# Reshaping a nanobody against ribosomal protein uL30

Our target is the bacterial large ribosomal subunit protein uL30: MSEERRQDPVRKIRVQYYRSAIGRSKHQKRIIRSMGFTKLNQIIEQPDTPAIRGAIAKVPHLLRIVE

Our starting binder is this nanobody: EVQLVESGGGVVQPGGSLRLSCAASGFTFSKALMSWVRQAPGKGPEWVSSIFPEEGLPLYADSVKGRFTISRDNSKNTLYLQMNSLRPEDTALYYCAKEPLGGKGNVYSSQGTLVTVSS

Predicted starting complex, target first:
Amino acid sequence: MSEERRQDPVRKIRVQYYRSAIGRSKHQKRIIRSMGFTKLNQIIEQPDTPAIRGAIAKVPHLLRIVE
Amino acid sequence: EVQLVESGGGVVQPGGSLRLSCAASGFTFSKALMSWVRQAPGKGPEWVSSIFPEEGLPLYADSVKGRFTISRDNSKNTLYLQMNSLRPEDTALYYCAKEPLGGKGNVYSSQGTLVTVSS
Repeated sequence: MSEERRQDPVRKIRVQYYRSAIGRSKHQKRIIRSMGFTKLNQIIEQPDTPAIRGAIAKVPHLLRIVE
Repeated sequence: EVQLVESGGGVVQPGGSLRLSCAASGFTFSKALMSWVRQAPGKGPEWVSSIFPEEGLPLYADSVKGRFTISRDNSKNTLYLQMNSLRPEDTALYYCAKEPLGGKGNVYSSQGTLVTVSS
């Protein structure tokens, strides 16, 4: 019984932490840490979901989508 | 195993309120990105709201800003959505989801609870 066995891979986008969060609010820093970034200029593949895109849109001065 | 069980749906009149709950188990709830998603009959899924780990930032779709409030109680492993000023267009199946962060992973979703806003 099935129901929540989603195995379909979610489309991915490449997200770069391109500007330091030093001096930014604790909420902005928490977004960066929650998304797995540990160092500046790191690029991490994230699921292409509205939540991820919404988070990037909240901190466009720190995160960007790269291709 | 990740399990998400939602409740709180029902029929309300326009302008009314409902509070949805999503009980979680099988993962470290406090470190998870949690979301509410809704799907109206005959339409695709529409993201409603997300809340980042711990006491993280809540995010809302423009269509629900100011009316809906997402929250989490990490001591009870429970996610909430307080829906106020409900409109007929909010009618949908609402489900909660655990979303992956920081790399690989899958979305895990609950089965959904129906919210009907109608006279």

Let's look at the site, numbering each chain sequentially rather than by an antibody scheme. The target's helices offer a nonpolar surface of Ile31, Met35, Pro50, Ala51, Ile52, Gly54 and Ala55, along with polar Ser34 and positively charged Arg30 and Lys58. Its strands contribute Lys12, Glu45, Gln46 and Pro47, and its loops add Arg5 through Asp8, Val10 and Thr49.

Every structure and binding outcome here is computed, not measured. Each mutant is compared with the best design so far, which we call the parent.

## 1. L57T/L59E/G105L/V107A

L57T/L59E/G105L/V107A is expected to weaken binding. In the parent, binder Leu57 and Leu59 together cover target Ile31, Ala55 and Lys58. Making both polar plausibly spoils that packing, but the mutant cannot be placed reliably, and we cannot single out one swap.

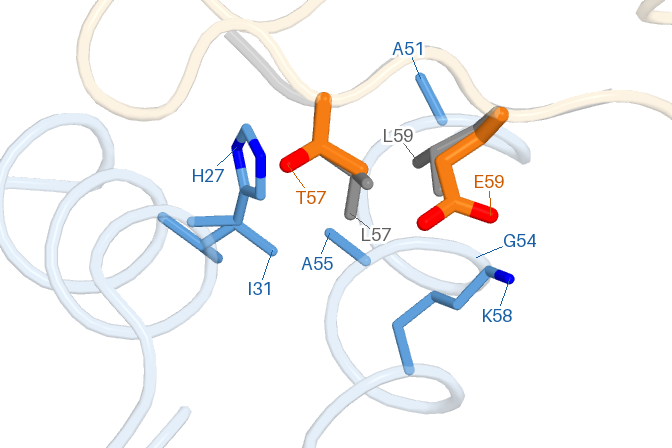
L59E and L57T, laid onto the parent's pose near target Ile31, Ala55 and Lys58, with old side chains gray, new ones orange and target residues blue. Only one of the repeated predictions is pictured each time, with dashes for its possible hydrogen bonds; the text counts only contacts that most of the models share.

## 2. P100L/G102T/G103H/V107Q

If P100L/G102T/G103H/V107Q is tested, we predict it comes out about level with the parent. Binder Leu100 rests on target Pro47, as the proline does. Binder position 102 loses its backbone hydrogen bond to target Gln46, while the new His103 settles against target Glu45, so loss and gain may cancel.

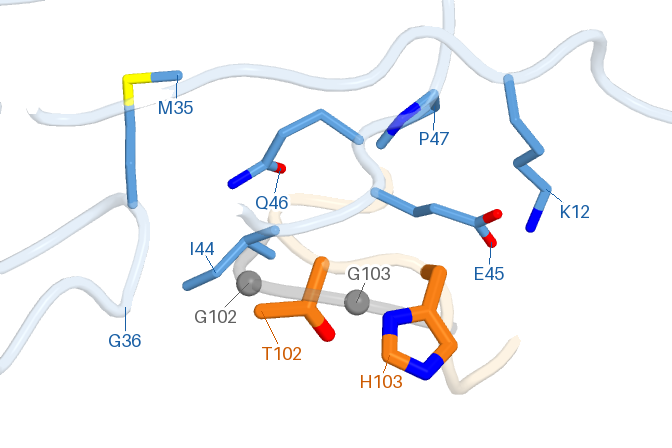
G102T and G103H beside target Lys12, Glu45, Gln46 and Pro47.

## 3. E54D/P100N

The binder with E54D/P100N roughly matches the parent in predicted binding. Either acid at binder position 54 only grazes target Arg30. Binder Asn100 largely lets go of target Pro47, perhaps offset by new packing of binder Glu99 against target Thr49.

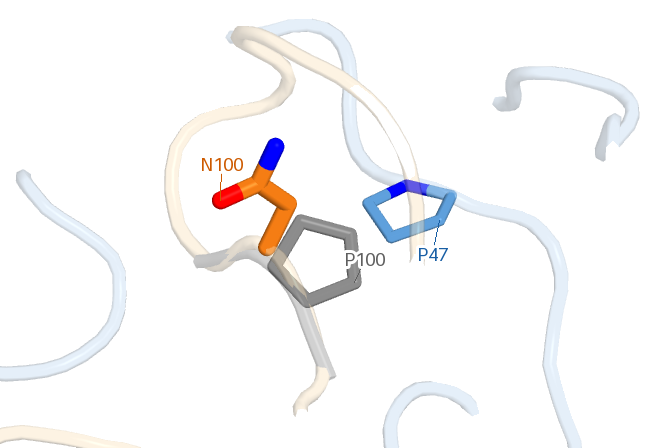
P100N beside target Pro47.

## 4. G56K

In the G56K mutant, the modelled interaction is about as strong as before. The glycine has no lasting contact, and the lysine just brushes target Arg30. The pose shifts and picks up backbone hydrogen bonds to target Arg30 and Glu45, without evident benefit. The starting design remains our parent.

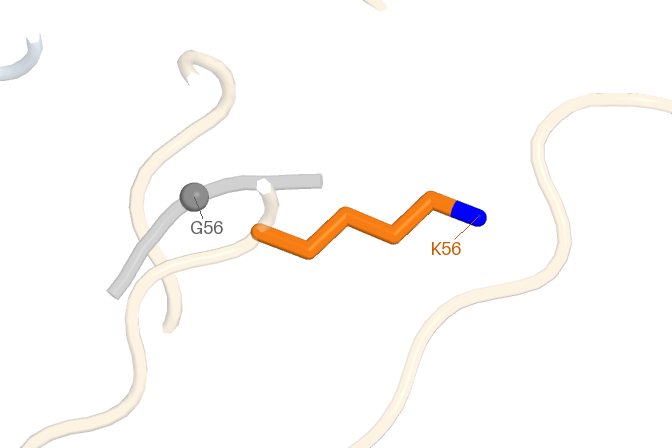
G56K, with the parent laid onto the new pose and no target residue near enough to draw.

## 5. K104R/N106G

The K104R/N106G mutant is predicted to bind more readily, and it becomes the parent. Binder Arg104, like the lysine, hardly reaches target Lys12, and binder Gly106 skims the target loop around Gln7. Elsewhere, binder Phe52 gains packing against target Met35. Glycine may let the binder's loop settle more comfortably, but the contacts do not tell us which swap matters.

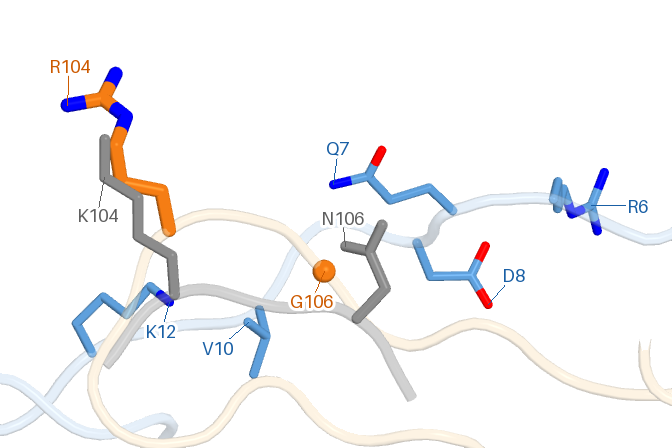
N106G and K104R near target Gln7, Asp8, Val10 and Lys12.

## 6. G56D

G56D is expected to improve binding, and we carry it forward. Where the glycine only grazes target Arg30, binder Asp56 makes a backbone hydrogen bond to it. Its neighbour Glu55 gains a salt bridge, packing and a backbone hydrogen bond with the same arginine. Since lysine here made little difference in the earlier parent, negative charge near target Arg30 is a likely reason.

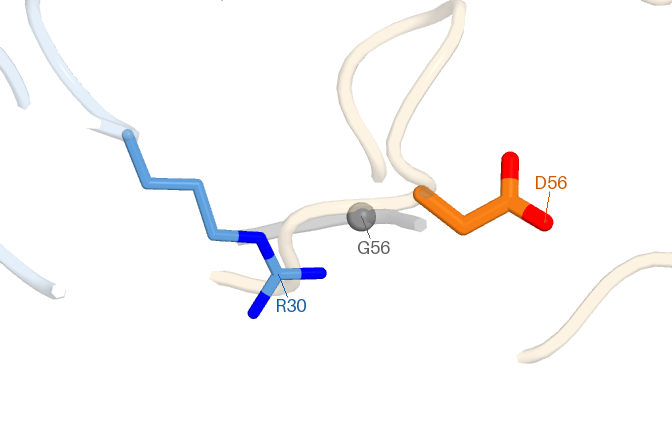
G56D beside target Arg30.

## 7. E54D/G105P

If E54D/G105P is tested, we predict it falls far behind the parent. Binder Glu54 has no stable contact to lose, but the backbone of binder Gly105 hydrogen-bonds to target Lys12. Proline restricts backbone shape, which makes it the likelier cause, though there is no dependable pose to inspect.

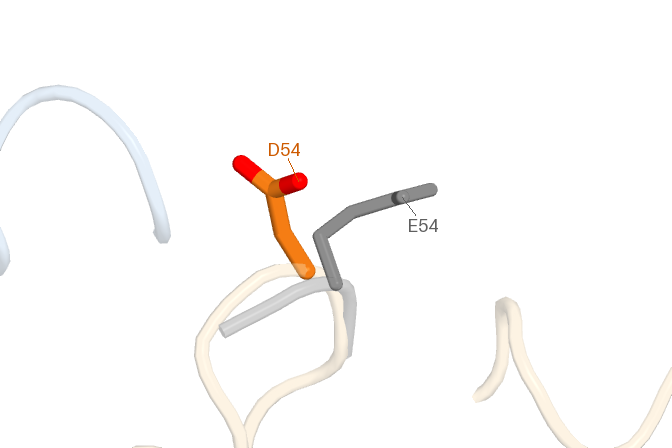
E54D, laid onto the parent's pose, with no target residue near enough to draw.

## 8. R104K/G105P

The binder with R104K/G105P is computed to underperform the parent by a wide margin. Binder position 105 trades its backbone hydrogen bond with target Lys12 for one with target Gln7, which the restored Lys104 merely brushes. Binder Gly102 also loses its bond to target Gln46, suggesting a disturbance along the loop.

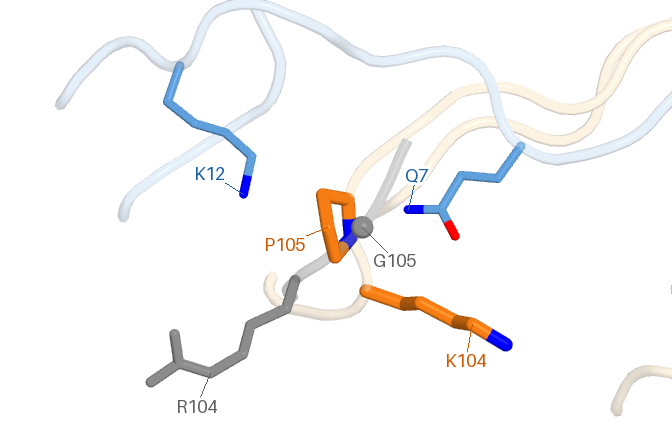
G105P and R104K near target Gln7 and Lys12.

## 9. G103P/G105P

In the G103P/G105P mutant, the modelled interaction is weakened. Both glycines make backbone hydrogen bonds to target Lys12, while neither proline finds a steady partner. The pose moves, and binder Leu33 and Phe52 come off target Ile52. In this setting, the stiffer loop seems to fit less well.

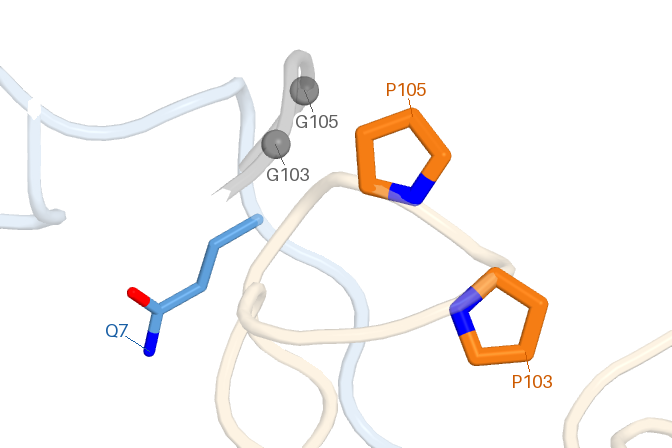
G105P and G103P near target Gln7.

## 10. L59F/E99A

The L59F/E99A mutant is predicted to bind far less readily than the parent. Alanine cannot reproduce the side-chain hydrogen bond from binder Glu99 to target Thr49. Phenylalanine may also be too bulky where binder Leu59 lies against target Gly54 and Ala55. No trustworthy pose emerges, and either swap could be responsible.

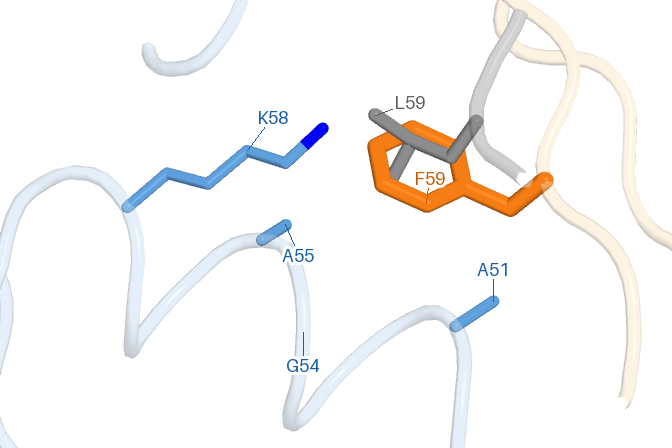
L59F near target Ala51, Gly54, Ala55 and Lys58.

## 11. G105P

G105P is expected to weaken binding greatly. Binder position 105 loses its backbone hydrogen bond to target Lys12, and binder Gly102 and Gly103 lose theirs to target Gln46 and Lys12, respectively. Here the proline is isolated, and it could by itself account for mutants 7 and 8. This parent's way of gripping the strands apparently depends on a flexible Gly105.

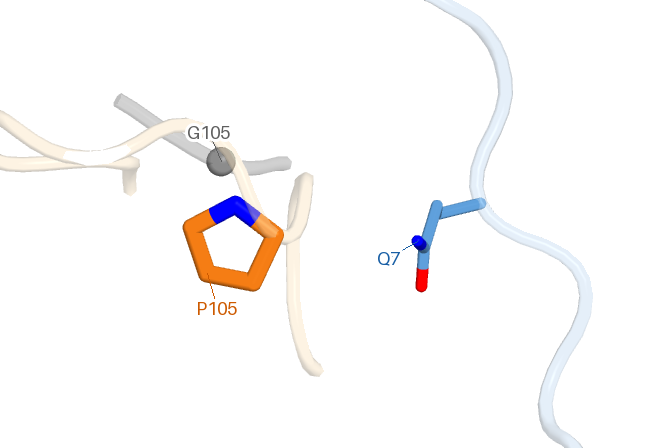
G105P near target Gln7, with the parent laid onto the new pose.

## 12. L59V/G102I

If L59V/G102I is tested, we expect it to trail the parent. Binder Ile102 keeps the backbone bond to target Gln46 and adds packing against target Ile44. But the shorter binder Val59 loses target Ala55, the pose shifts, and binder Glu99 leaves target Thr49. The new contact probably fails to repay those losses.

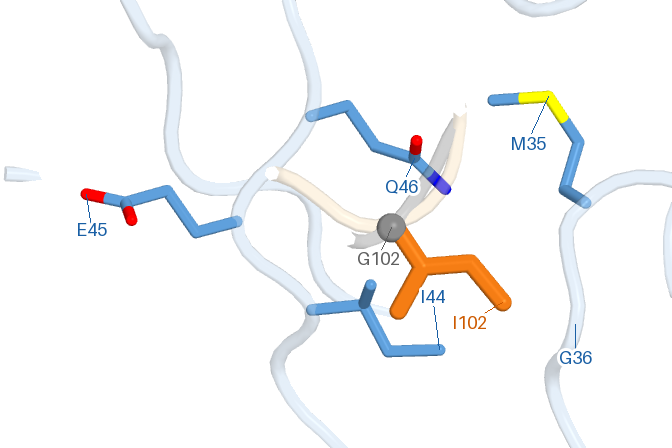
G102I near target Met35, Ile44, Glu45 and Gln46.

## 13. G103Y/R104H

The binder with G103Y/R104H underperforms the parent in predicted binding. Both swapped positions keep their contacts with target Lys12, so the cause may lie elsewhere. Binder Tyr60 and Asp62 gain polar contacts with target Lys58, but packing against target Met35 and Ile52 is lost, and that may cost more.

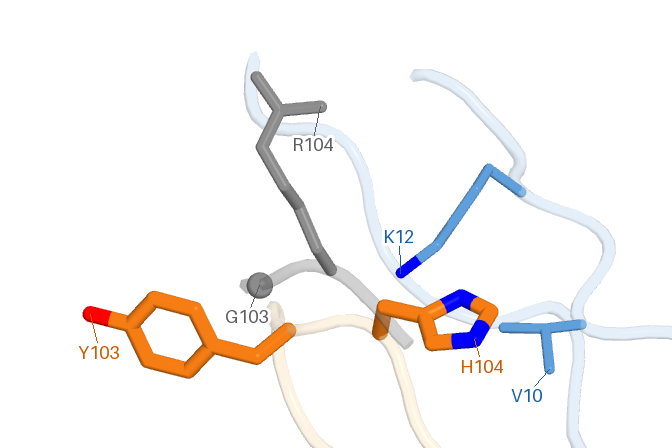
G103Y and R104H near target Val10 and Lys12.

## 14. E55D

In the E55D mutant, the computed interaction is sharply weakened. Binder Glu55 forms salt bridges with both target Arg30 and Arg33, while aspartate, one carbon shorter, holds only Arg30. The binder shifts and loses packing against target Met35 and Ile52. In this parent's pose, reach seems to matter as well as charge.

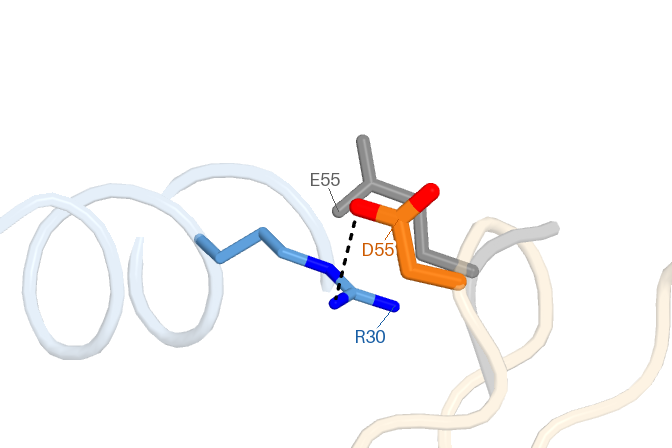
E55D beside target Arg30, with the parent laid onto the new pose.

## 15. S35R/L59F/L101P/G103L

The S35R/L59F/L101P/G103L mutant is predicted to bind much less readily. Binder Ser35, which has no regular target contact, becomes large and charged, and binder Leu59 again grows beside target Gly54 and Ala55. The other swaps alter the loop that holds target Lys12. Crowding is plausible, but without a reliable pose it remains a guess.

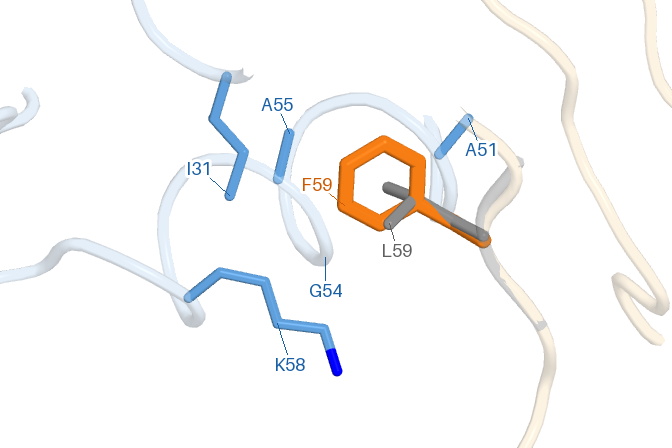
L59F, laid onto the parent's pose near target Ile31, Gly54, Ala55 and Lys58.

## 16. S50T/G102P/R104F/Y108L

S50T/G102P/R104F/Y108L is expected to weaken binding severely. Binder Thr50 gains packing against target Ala51, but binder Leu108 loses the tyrosine's contact with target Arg6. Binder Pro102 and Phe104 find no lasting partner, and backbone bonds from binder positions 102 and 103 to target Gln46 and Lys12 disappear. A distorted loop probably contributes.

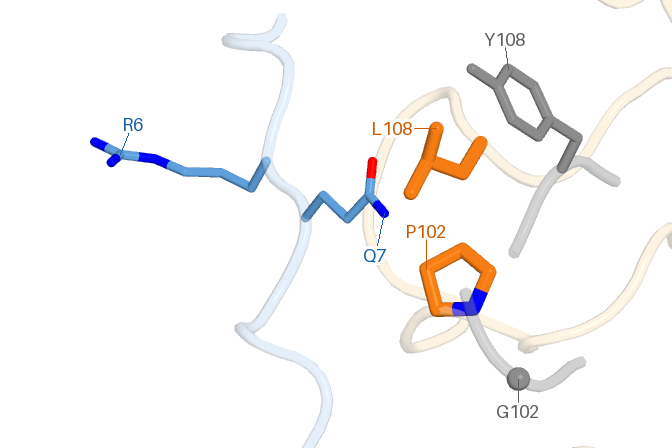
G102P and Y108L with target Arg6 and Gln7, the parent laid onto the new pose.

## 17. E55R/P100N/G103P/G105P

If E55R/P100N/G103P/G105P is tested, we predict it comes out ahead, so it becomes the parent. Binder Arg55 gives up the salt bridges, binder Asn100 only brushes target Gln7 and Pro47, and both new prolines forgo the backbone bonds to target Lys12. But the pose shifts. Binder Pro105 now nestles against target Lys12, Glu45, Gln46 and Pro47. In the binder's framework, Val37 and Pro45 meet target Pro50, and Trp47 meets target Gly54.

Compare mutant 9, where the same prolines lower predicted binding in the same parent. Adding E55R and P100N together reverses the result, perhaps by freeing the binder to sit where a rigid loop fits.

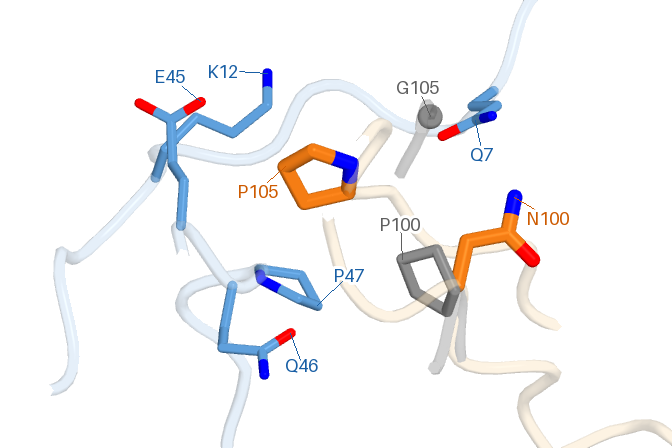
G105P and P100N near target Gln7, Lys12, Glu45, Gln46 and Pro47, with the parent laid onto the new pose.

## 18. R55D/P58I

The binder with R55D/P58I is modelled to outbind the parent, and we keep both swaps. The contacts explain little: binder Asp55 loses the arginine's faint touch on target Arg30, and binder Ile58, like the proline, just reaches target His27. Removing a positive charge near target Arg30 and Arg33 may ease repulsion. Unlike in mutant 14, aspartate here displaces no salt-bridging glutamate.

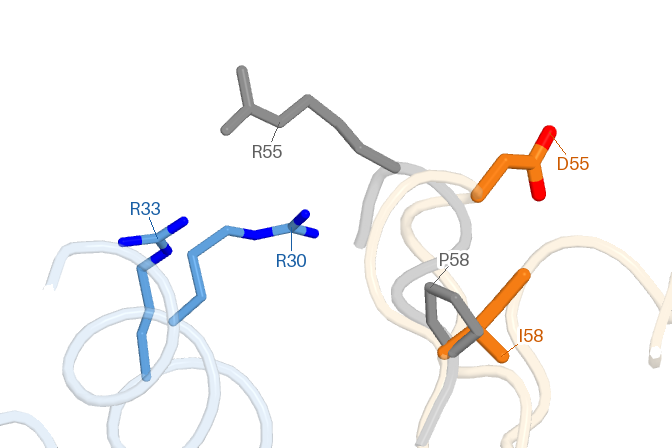
R55D and P58I with target Arg30 and Arg33.

## 19. F52Y/E54D

In the F52Y/E54D mutant, the predicted interaction is strengthened, and both swaps stay. Binder Tyr52 keeps the ring's contact with target Ser34 but loses target Met35, while binder Asp54 gives up a marginal contact with target Arg30. These changes do not explain the gain, and neither swap is tested alone.

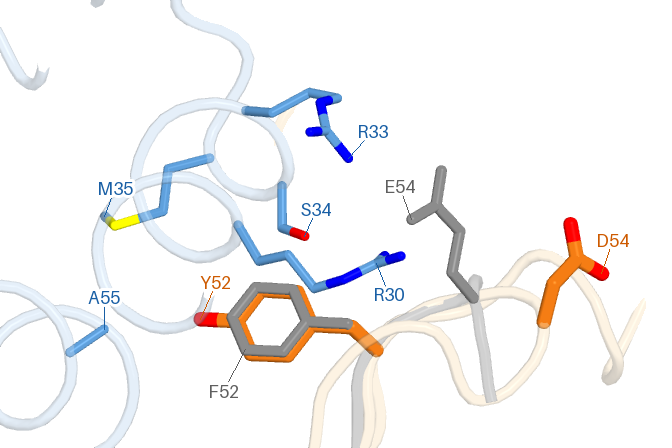
F52Y and E54D near target Arg30, Arg33, Ser34 and Met35.

## What this target wants

Mutant 19 is the best design overall, with a confidently modelled interface and far better predicted binding than the start. It carries F52Y/E54D/E55D/G56D/P58I/P100N/G103P/K104R/G105P/N106G.

Here is its sequence: EVQLVESGGGVVQPGGSLRLSCAASGFTFSKALMSWVRQAPGKGPEWVSSIYPDDDLILYADSVKGRFTISRDNSKNTLYLQMNSLRPEDTALYYCAKENLGPRPGVYSSQGTLVTVSS

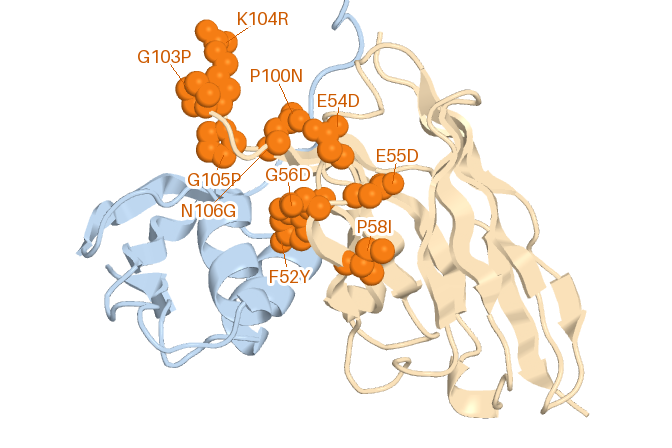
The whole final complex, with the target pale blue, the binder pale orange and side chains that differ from the start as orange spheres.

Over the target's helices, the predictions favor nonpolar and aromatic side chains. Binder Val37, Pro45 and Trp47 gather around target Pro50, binder Leu57 and Leu59 cover target Ile31, and binder Tyr52 lies against target Ser34.

Around that patch, they favor matched polar partners. Binder Glu99 hydrogen-bonds to target Thr49, and binder Tyr60 and Asp62 hold target Lys58 through a backbone bond and a salt bridge. Binder Asn100, Val107 and Ser109 hydrogen-bond to the target loop at Gln7 and Asp8, with aromatic binder Tyr108 lying alongside. Acids at binder positions 54 to 56 appear to suit the target's nearby arginines, even without steady contacts in the final pose.

Against the target's strands, the predictions support either a flexible, glycine-rich loop that bonds through its backbone or, in the best design, a stiffer loop that packs through binder Pro105. They argue against mixing the two arrangements, whether by adding that proline without its accompanying swaps or by shortening binder Glu55 while it bridges two arginines. They also favor leaving binder Leu59 and Glu99 alone, although those are only ever changed alongside other residues.